# Editing a minibinder against a LuxR family regulator

The target is a regulatory LuxR family protein from the Terrabacteria group, possibly a single domain of it.

Target sequence: MVTLLQGRAVDPHLAADAWAEPEPLTDRERRVLRLAGDGLSNGEIAGELHLSEGTVRNYLSEAMSKVGAPNGVAAAYRKARDRGWL

The starting design is a helical minibinder of 91 residues: SLNEIKAIAKIAFDLLKKVLSKKEIEELESLYKILVSPTSDAEDAQTFYYEIKNMANDAAKRVSSKKDKAIVSEVRSLVTILKAMVKRELN

In silico complex, binder last:
């Protein structure tokens, strides 16, 4: 990843992850993670996107893996938001 | 390629129909129609892959005959192939 636009190597909130860009989220992974971060349940997300709950869980699992926050959806959401990946 | 994914998806879907409920068939058919449309993309393929995988796993829990278990086993092998193909297409 190229140096940040502000002329610093790292953003203060993202210093630990500044050098190793994760694989970018797909549009659906981003959308599912954003809705979960907005407080929607898997059933609500499934209804909103016309997906099964199992498929929503699959997208969330992949998003958490890509973000590097496999401990929970909320942690993945916060990390992705703080990194500007959402 | 997306065309190769569509071909494998059809084979897997046709086999899995033999052990799916009518409701499951209607749901997967809806996603299959999206996948084969001219405007489909790799994310449509990923959605189909997730759904057929989940339905195959659910079917595995309820089938009991040797014939039906063999069908599910073959479908799961095709799903493994789909996983790799979809992953490559997304990259």
């Amino acid at each position: 990843m190229v140096t940040l636009l502000q002329g610093r190597a790292v953003d203060p909130h993202l210093a630990a992850d500044a050098w190793a860009e994760p694989e970018p989220l797909t549009d659906r992974e981003r959308r599912v993670l954003r809705l979960a971060g907005d407080g929607l349940s898997n059933g609500e997300i499934a209804g909103e996107l016309h997906l099964s709950e199992g498929t929503v869980r699959n997208y969330l699992s992949e998003a958490m893996s890509k973000v590097g926050a496999p401990n929970g959806v909320a942690a993945a959401y916060r990390k992705a938001r703080d990194r500007g990946w959402l | 390629s997306l065309n190769e994914i569509k071909a494998i998806a059809k084979i897997a879907f046709d086999l899995l129909k033999k052990v799916l409920s009518k409701k499951e068939i209607e749901e997967l058919e809806s996603l299959y129609k999206i996948l084969v449309s001219p405007t489909s993309d790799a994310e449509d393929a990923q959605t189909f892959y997730y759904e057929i995988k989940n339905m195959a796993n659910d079917a595995a829990k309820r089938v009991s005959s040797k014939k039906d278990k063999a069908i599910v086993s073959e479908v799961r092998s095709l799903v493994t192939i789909l996983k790799a193909m979809v992953k490559r297409e997304l990259n």

The site on the target is mostly helical, comprising Asp27 and Arg28 together with Gly54, Thr55, Asn58, Tyr59 and Glu62. Loops contribute Glu23, Thr26, His50, Leu51 and Ser52. The binder lays its third helix across this surface, with Glu43, Asp44 and Thr47 around the target's Arg28, and Tyr50, Glu51 and Asn54 along the stretch from Ser52 to Tyr59. Nothing here has been tested at the bench: structures and effects on binding alike are computed. Every edit is to the binder.

## Gln46Asn

Taken on its own, Gln46Asn appears binding-neutral in the prediction. Gln46, on helix 3, rests against the target's Tyr59, whereas asparagine keeps the amide but, one methylene shorter, only grazes the ring. That packing seems to contribute little, and the starting design stays in place.

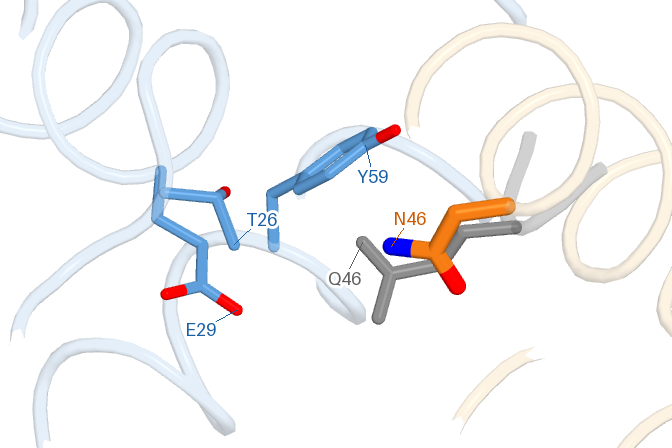
Gln46Asn near the target's Thr26, Glu29 and Tyr59, with the old side chain gray, the new one orange and target residues blue. Each close-up shows one of several predicted models, with close polar atoms joined by dashes; the description keeps to bonds found in a majority of the models.

## Tyr50His

The predicted outcome of Tyr50His is a large loss of binding. Tyr50, in the middle of the binding helix, lies against the target's Thr55, Asn58 and Tyr59. With histidine there, the binder cannot be placed reliably. The smaller, more polar ring probably covers this patch poorly, and the edit is dropped.

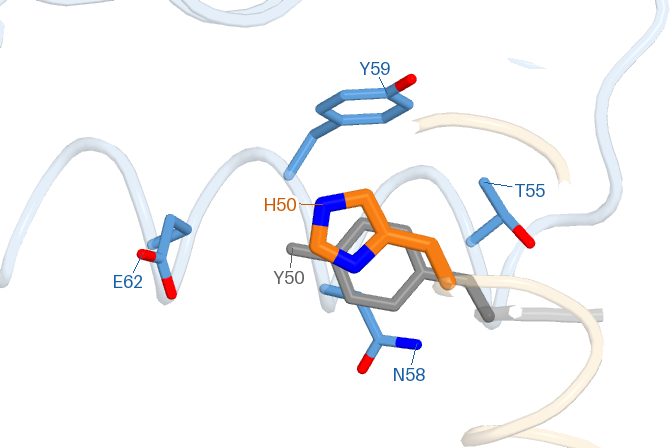
Tyr50His with the target's Thr55, Asn58, Tyr59 and Glu62.

## Lys53Arg

Modelled binding after Lys53Arg is reduced. Lys53, also on helix 3, only brushes the target's Asn58, yet the arginine variant has no dependable docking arrangement. The charge is conserved, and so faint a contact does not explain the loss. Lysine stays.

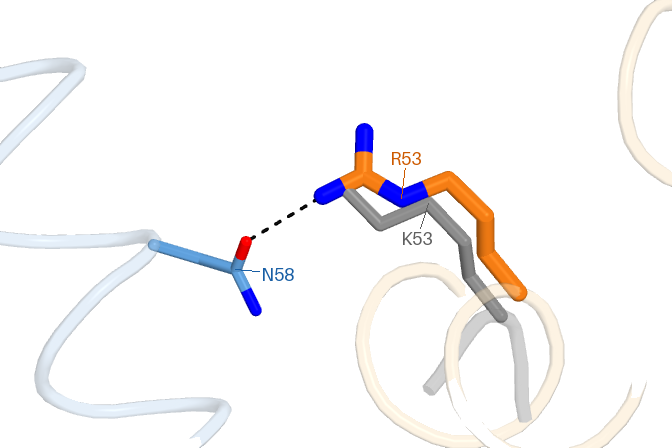
Lys53Arg beside the target's Asn58.

## Thr47Ile

By itself, Thr47Ile is predicted to disfavor binding. Thr47 hydrogen-bonds to the target's Arg28 and Tyr59 from helix 3. Isoleucine keeps the branching but replaces the hydroxyl with hydrocarbon, and the complex becomes uncertain. Leaving those polar groups without their partner is the likely cost, and the edit is discarded.

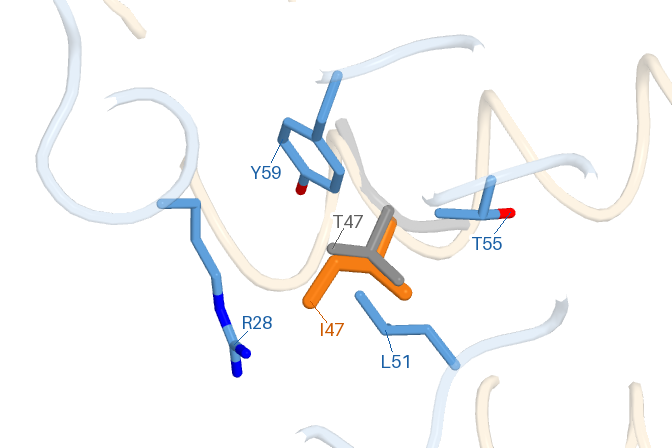
Thr47Ile among the target's Arg28, Leu51, Thr55 and Tyr59.

## Asn54Leu

The computed result of Asn54Leu is a loss of binding. Asn54, a helical turn beyond Tyr50, hydrogen-bonds to the target's Asn58. Leucine has a similar shape but cannot make that bond, which may be why no clear binding mode emerges. Asparagine is retained.

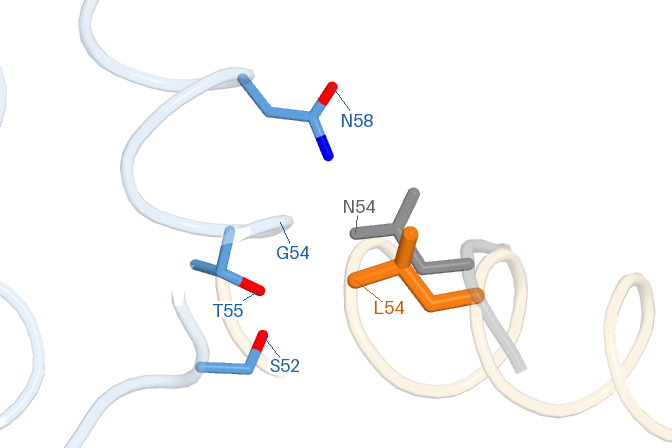
Asn54Leu with the target's Ser52, Gly54, Thr55 and Asn58.

## Glu43Leu

Binding after Glu43Leu is expected to weaken. Glu43, near the start of helix 3, nestles against the target's Thr26, Asp27 and Arg28, hydrogen-bonding to Thr26 and the Arg28 backbone. Leucine removes a potential repulsion with Asp27, but also the carboxylate's hydrogen bonds, and the binder's placement becomes doubtful. The bonds seem to matter more, so the edit is rejected.

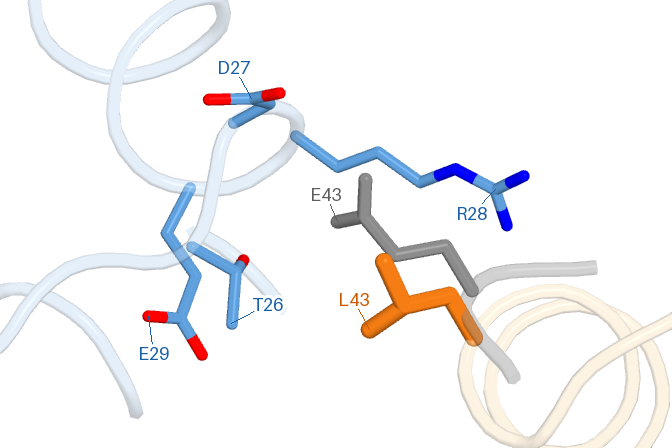
Glu43Leu against the target's Thr26, Asp27, Arg28 and Glu29.

## Tyr50Leu

On its own, Tyr50Leu strongly disfavors binding in the model. The tyrosine's packing on the target's Thr55, Asn58 and Tyr59 gives way to a poorly defined complex. Hydrophobicity alone seems insufficient, perhaps because leucine lacks the reach and broad face of the ring. Tyr50 stays.

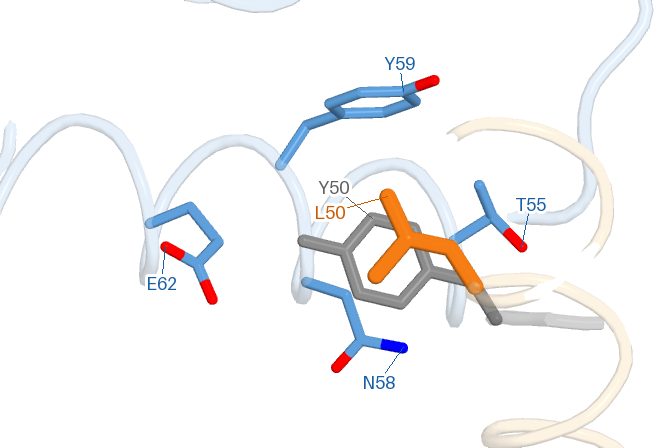
Tyr50Leu with the target's Thr55, Asn58, Tyr59 and Glu62.

## Glu43Asn

The outcome predicted for Glu43Asn is a loss of binding. Asparagine can hydrogen-bond, but it is shorter and neutral, and nothing dependable replaces the glutamate's hold on the target's Thr26 and Arg28. Reach, charge or both probably count here. The edit is set aside.

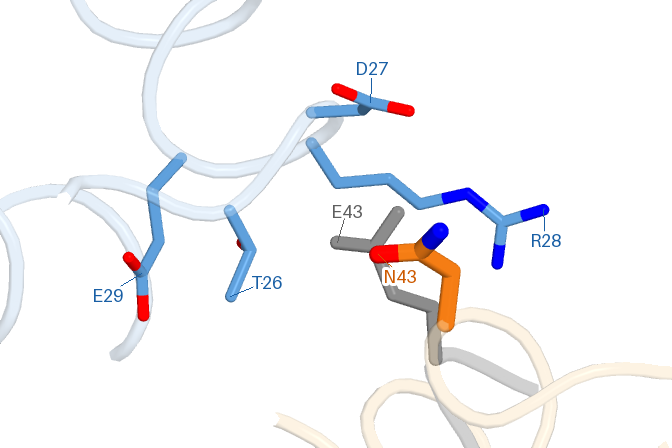
Glu43Asn near the target's Thr26, Asp27, Arg28 and Glu29.

## Glu43Phe

Computed binding after Glu43Phe is sharply reduced. A bulky, nonpolar ring replaces the carboxylate beside the target's Thr26, Asp27 and Arg28, and the binder finds no convincing seat. Crowding may add to the cost of the missing hydrogen bonds. The starting design remains the best design so far.

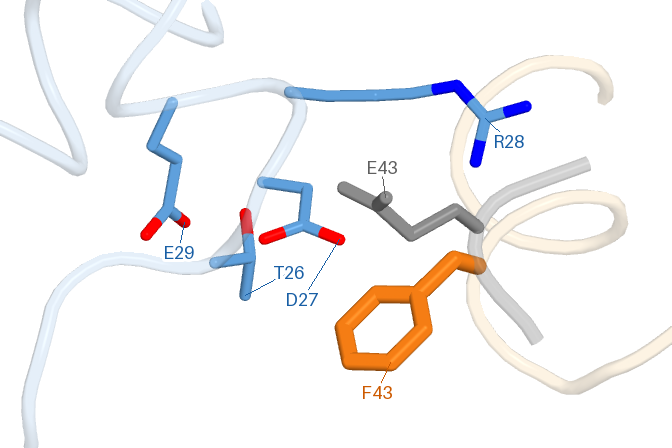
Glu43Phe with the target's Thr26, Asp27, Arg28 and Glu29.

## Leu31Tyr

Taken alone, Leu31Tyr is predicted to favor binding. Leu31 sits on helix 2 and makes no lasting contact with the target. Tyrosine reaches farther and hydrogen-bonds to the backbone of the target's His50, apparently giving the binder a foothold on that loop from a second helix. This variant becomes the best design so far.

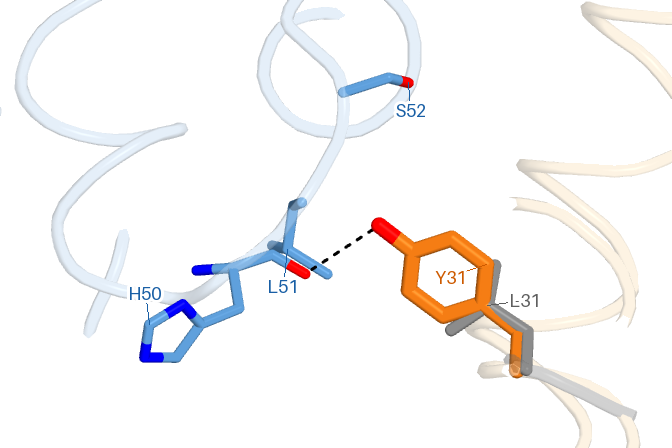
Leu31Tyr beside the target's His50, Leu51 and Ser52.

## Thr47Asp

The modelled outcome of Thr47Asp is a gain in binding. Where threonine hydrogen-bonds to the target's Arg28 and Tyr59, aspartate forms a salt bridge with Arg28, bonds to Tyr59 through both side chain and backbone, and packs against Arg28 and Leu51. Adding a complementary charge while keeping the polar link to Tyr59 plausibly explains the gain.

The neighbors adjust: the binder's Tyr31 moves its hydrogen bond from the target's His50 backbone to that of Ser52, while Glu43 gives up its packing on Thr26 and the bond from its own backbone to Arg28. Asp47 is carried forward with Tyr31.

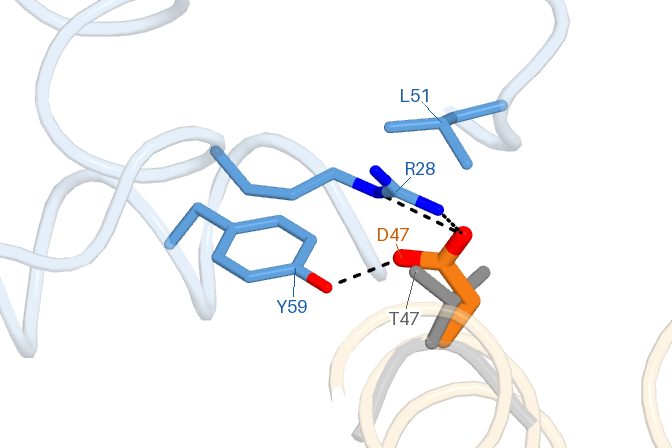
Thr47Asp among the target's Arg28, Leu51 and Tyr59.

## Tyr31Lys

Predicted binding after Tyr31Lys falls below that of the best design so far. Tyr31 now leans on the target's Leu51 as well as bonding to the Ser52 backbone. Lysine bonds to the target's His50 backbone instead and loses the packing. New hydrogen bonds, from the binder's Gln46 to Thr26 and Glu29 and from its Glu51 to the Ser52 backbone, do not compensate. The ring itself seems useful, and tyrosine is kept.

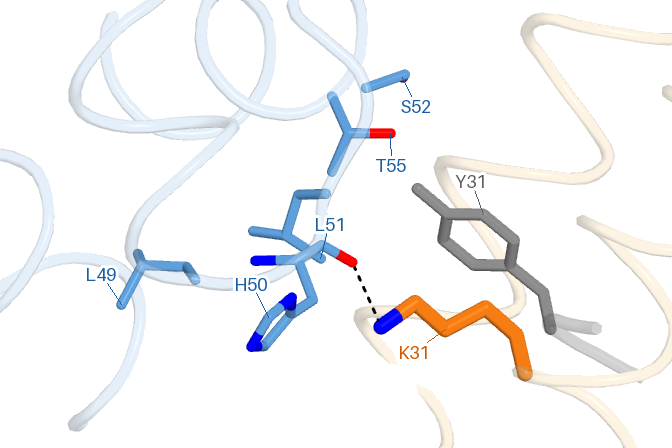
Tyr31Lys along the target's Leu49, His50, Leu51, Ser52 and Thr55.

## Tyr50Leu with Tyr31 and Asp47 in place

As a single edit in this background, Tyr50Leu is computed to disfavor binding. This time the complex is defined enough to inspect. Leucine touches the target's Asn58 and Tyr59 and bonds to Asn58 through its backbone, but misses Thr55.

The binder's Gln46 gains bonds to Thr26 and Glu29, and its Glu51 backbone one to Thr55. However, the bonds from Asn54 to the target's Asn58 and from Glu43 to the Arg28 backbone disappear. The tyrosine may therefore help seat the whole helix, and it stays.

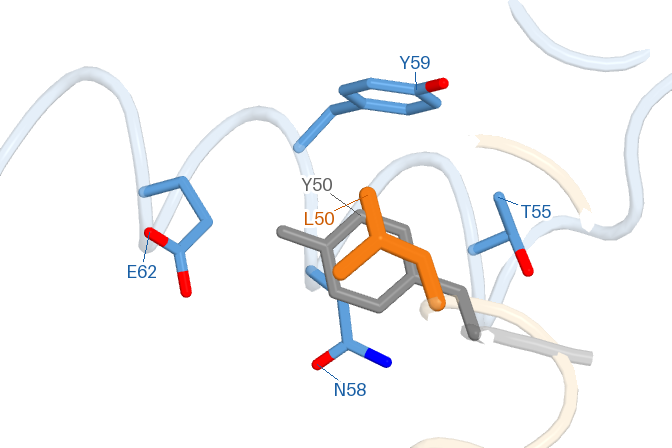
Tyr50Leu shown with the target's Thr55, Asn58, Tyr59 and Glu62.

## Asp47Ala

The expected outcome of Asp47Ala is a loss of binding. The salt bridge to the target's Arg28 and the bonds to Tyr59 go, leaving a methyl group that just skims Arg28, Thr55 and Tyr59. Glu43 regains its backbone bond to Arg28 but loses its own salt bridge there, and Gln46 comes off Tyr59. As with isoleucine, a nonpolar side chain seems to leave these partners unsatisfied. Asp47 remains.

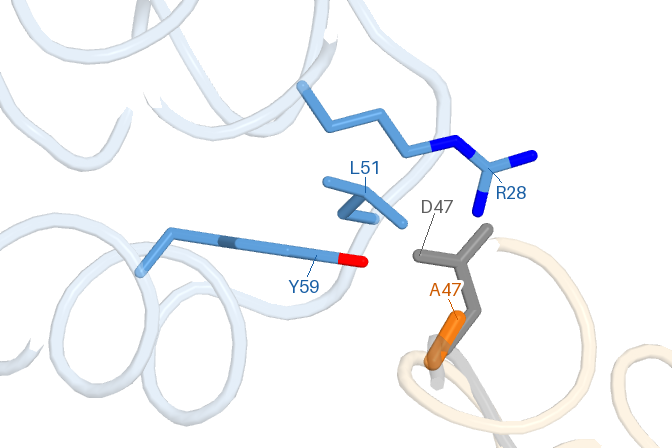
Asp47Ala with the target's Arg28, Leu51 and Tyr59.

## Glu43Lys

Binding after Glu43Lys is predicted to drop steeply. In the best design so far, Glu43 bonds to the backbones of the target's Asp27 and Arg28 and pairs with the Arg28 side chain. Lysine might complement Asp27, but it cannot accept those bonds and brings a positive charge toward Arg28. No trustworthy complex results, and the edit is dropped.

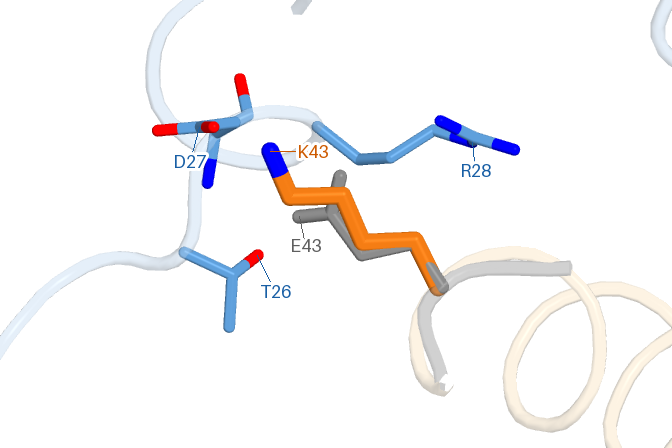
Glu43Lys, laid onto the earlier design's pose, beside the target's Thr26, Asp27 and Arg28.

## Asn54Met

Taken by itself, Asn54Met heavily disfavors modelled binding. Methionine is longer and more flexible than asparagine but has no amide to offer the target's Asn58, and the docking is unresolved. Together with the leucine result, this suggests a need for a compact polar side chain. Asn54 is kept.

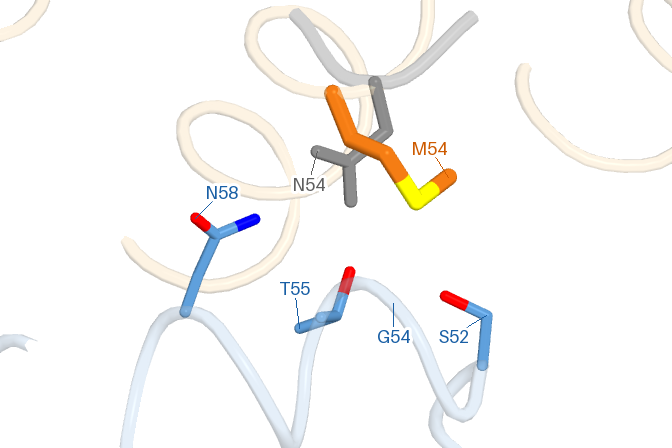
Asn54Met near the target's Ser52, Gly54, Thr55 and Asn58.

## Tyr50Leu + Lys67Ala

The computed outcome of Tyr50Leu + Lys67Ala is a large loss of binding. The ring covering the target's Thr55, Asn58 and Tyr59 is removed along with a helix 4 lysine that has no persistent target contact, and the binder's position is left uncertain. Tyr50Leu alone costs less in this background, so Lys67Ala seems to add to the damage, though the contacts do not show how. Neither edit is kept.

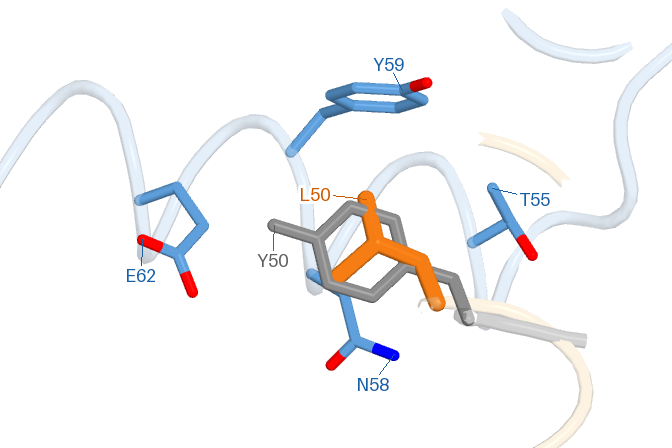
The Tyr50Leu edit of this pair, with the target's Thr55, Asn58, Tyr59 and Glu62.

## Gln46Asn + Ile52Leu

Predicted binding after Gln46Asn + Ile52Leu is improved. Asn46 hydrogen-bonds to the target's Tyr59, where glutamine simply packs. The binder's residue 52, on helix 3, makes no regular target contact as either isoleucine or leucine, and Glu43 loses its salt bridge to Arg28. The new hydrogen bond is a tempting explanation, but Gln46Asn was neutral in the starting design and neither edit has been isolated in this one. Credit goes to the pair, and both are kept.

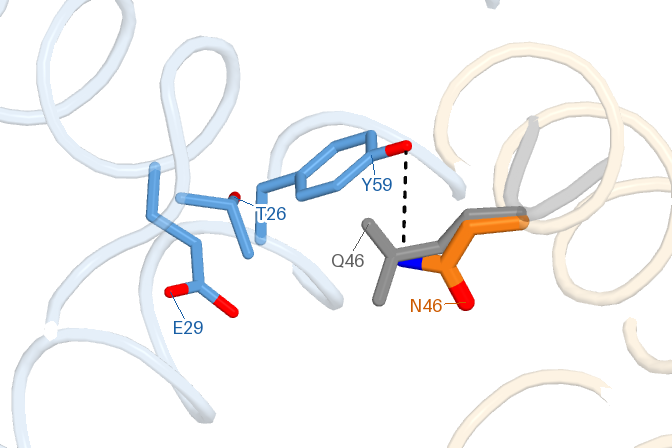
The Gln46Asn edit of this pair, with the target's Thr26, Glu29 and Tyr59.

## What the target wants from a binder

The best design overall carries Leu31Tyr + Gln46Asn + Thr47Asp + Ile52Leu. Its interface is modelled with confidence, and it is predicted to bind far better than the starting design.

Final sequence: SLNEIKAIAKIAFDLLKKVLSKKEIEELESYYKILVSPTSDAEDANDFYYELKNMANDAAKRVSSKKDKAIVSEVRSLVTILKAMVKRELN

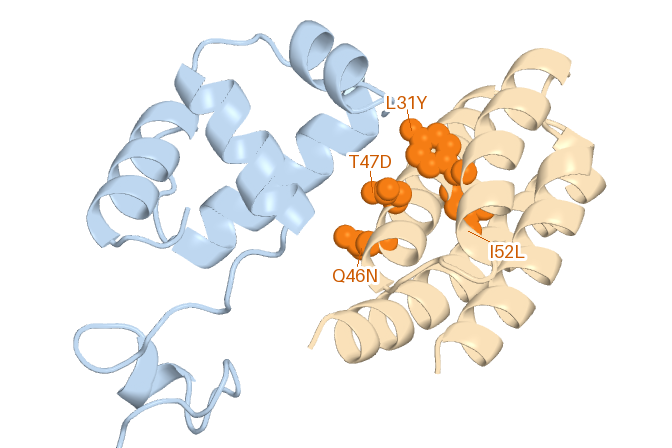
The final complex, with the target pale blue, the binder pale orange and the side chains that differ from the start as orange spheres.

The predictions favor acidic side chains on helix 3 around the target's Arg28. Asp47 forms a salt bridge there while also bonding to Tyr59, and Glu43 bonds to Thr26 and the backbones of Asp27 and Arg28, outdoing every replacement tried despite the nearby negative charge. Asp44 supplies another salt bridge, though it is never varied.

Farther along, they favor tyrosine at binder position 50 to cover the target's Thr55, Asn58 and Tyr59, and asparagine at 54 to pair with Asn58. From helix 2, Tyr31 offers the target a ring for Leu51 and a hydrogen bond for the Ser52 backbone. Asn46, which bonds to Tyr59, is supported only in combination with the binder's Leu52. The binder's Glu51, bonding to Ser52 and Thr55, and its Leu90, resting on Thr26, complete the interface but are untested.

The changes to avoid, on these predictions, are nonpolar side chains at binder positions 43, 47 and 54, a short amide or positive charge at 43, histidine or leucine at 50, lysine at 31 and arginine at 53. This target appears to reward well-placed acids and hydrogen bonds, supported by tyrosine packing, more than added hydrophobic bulk.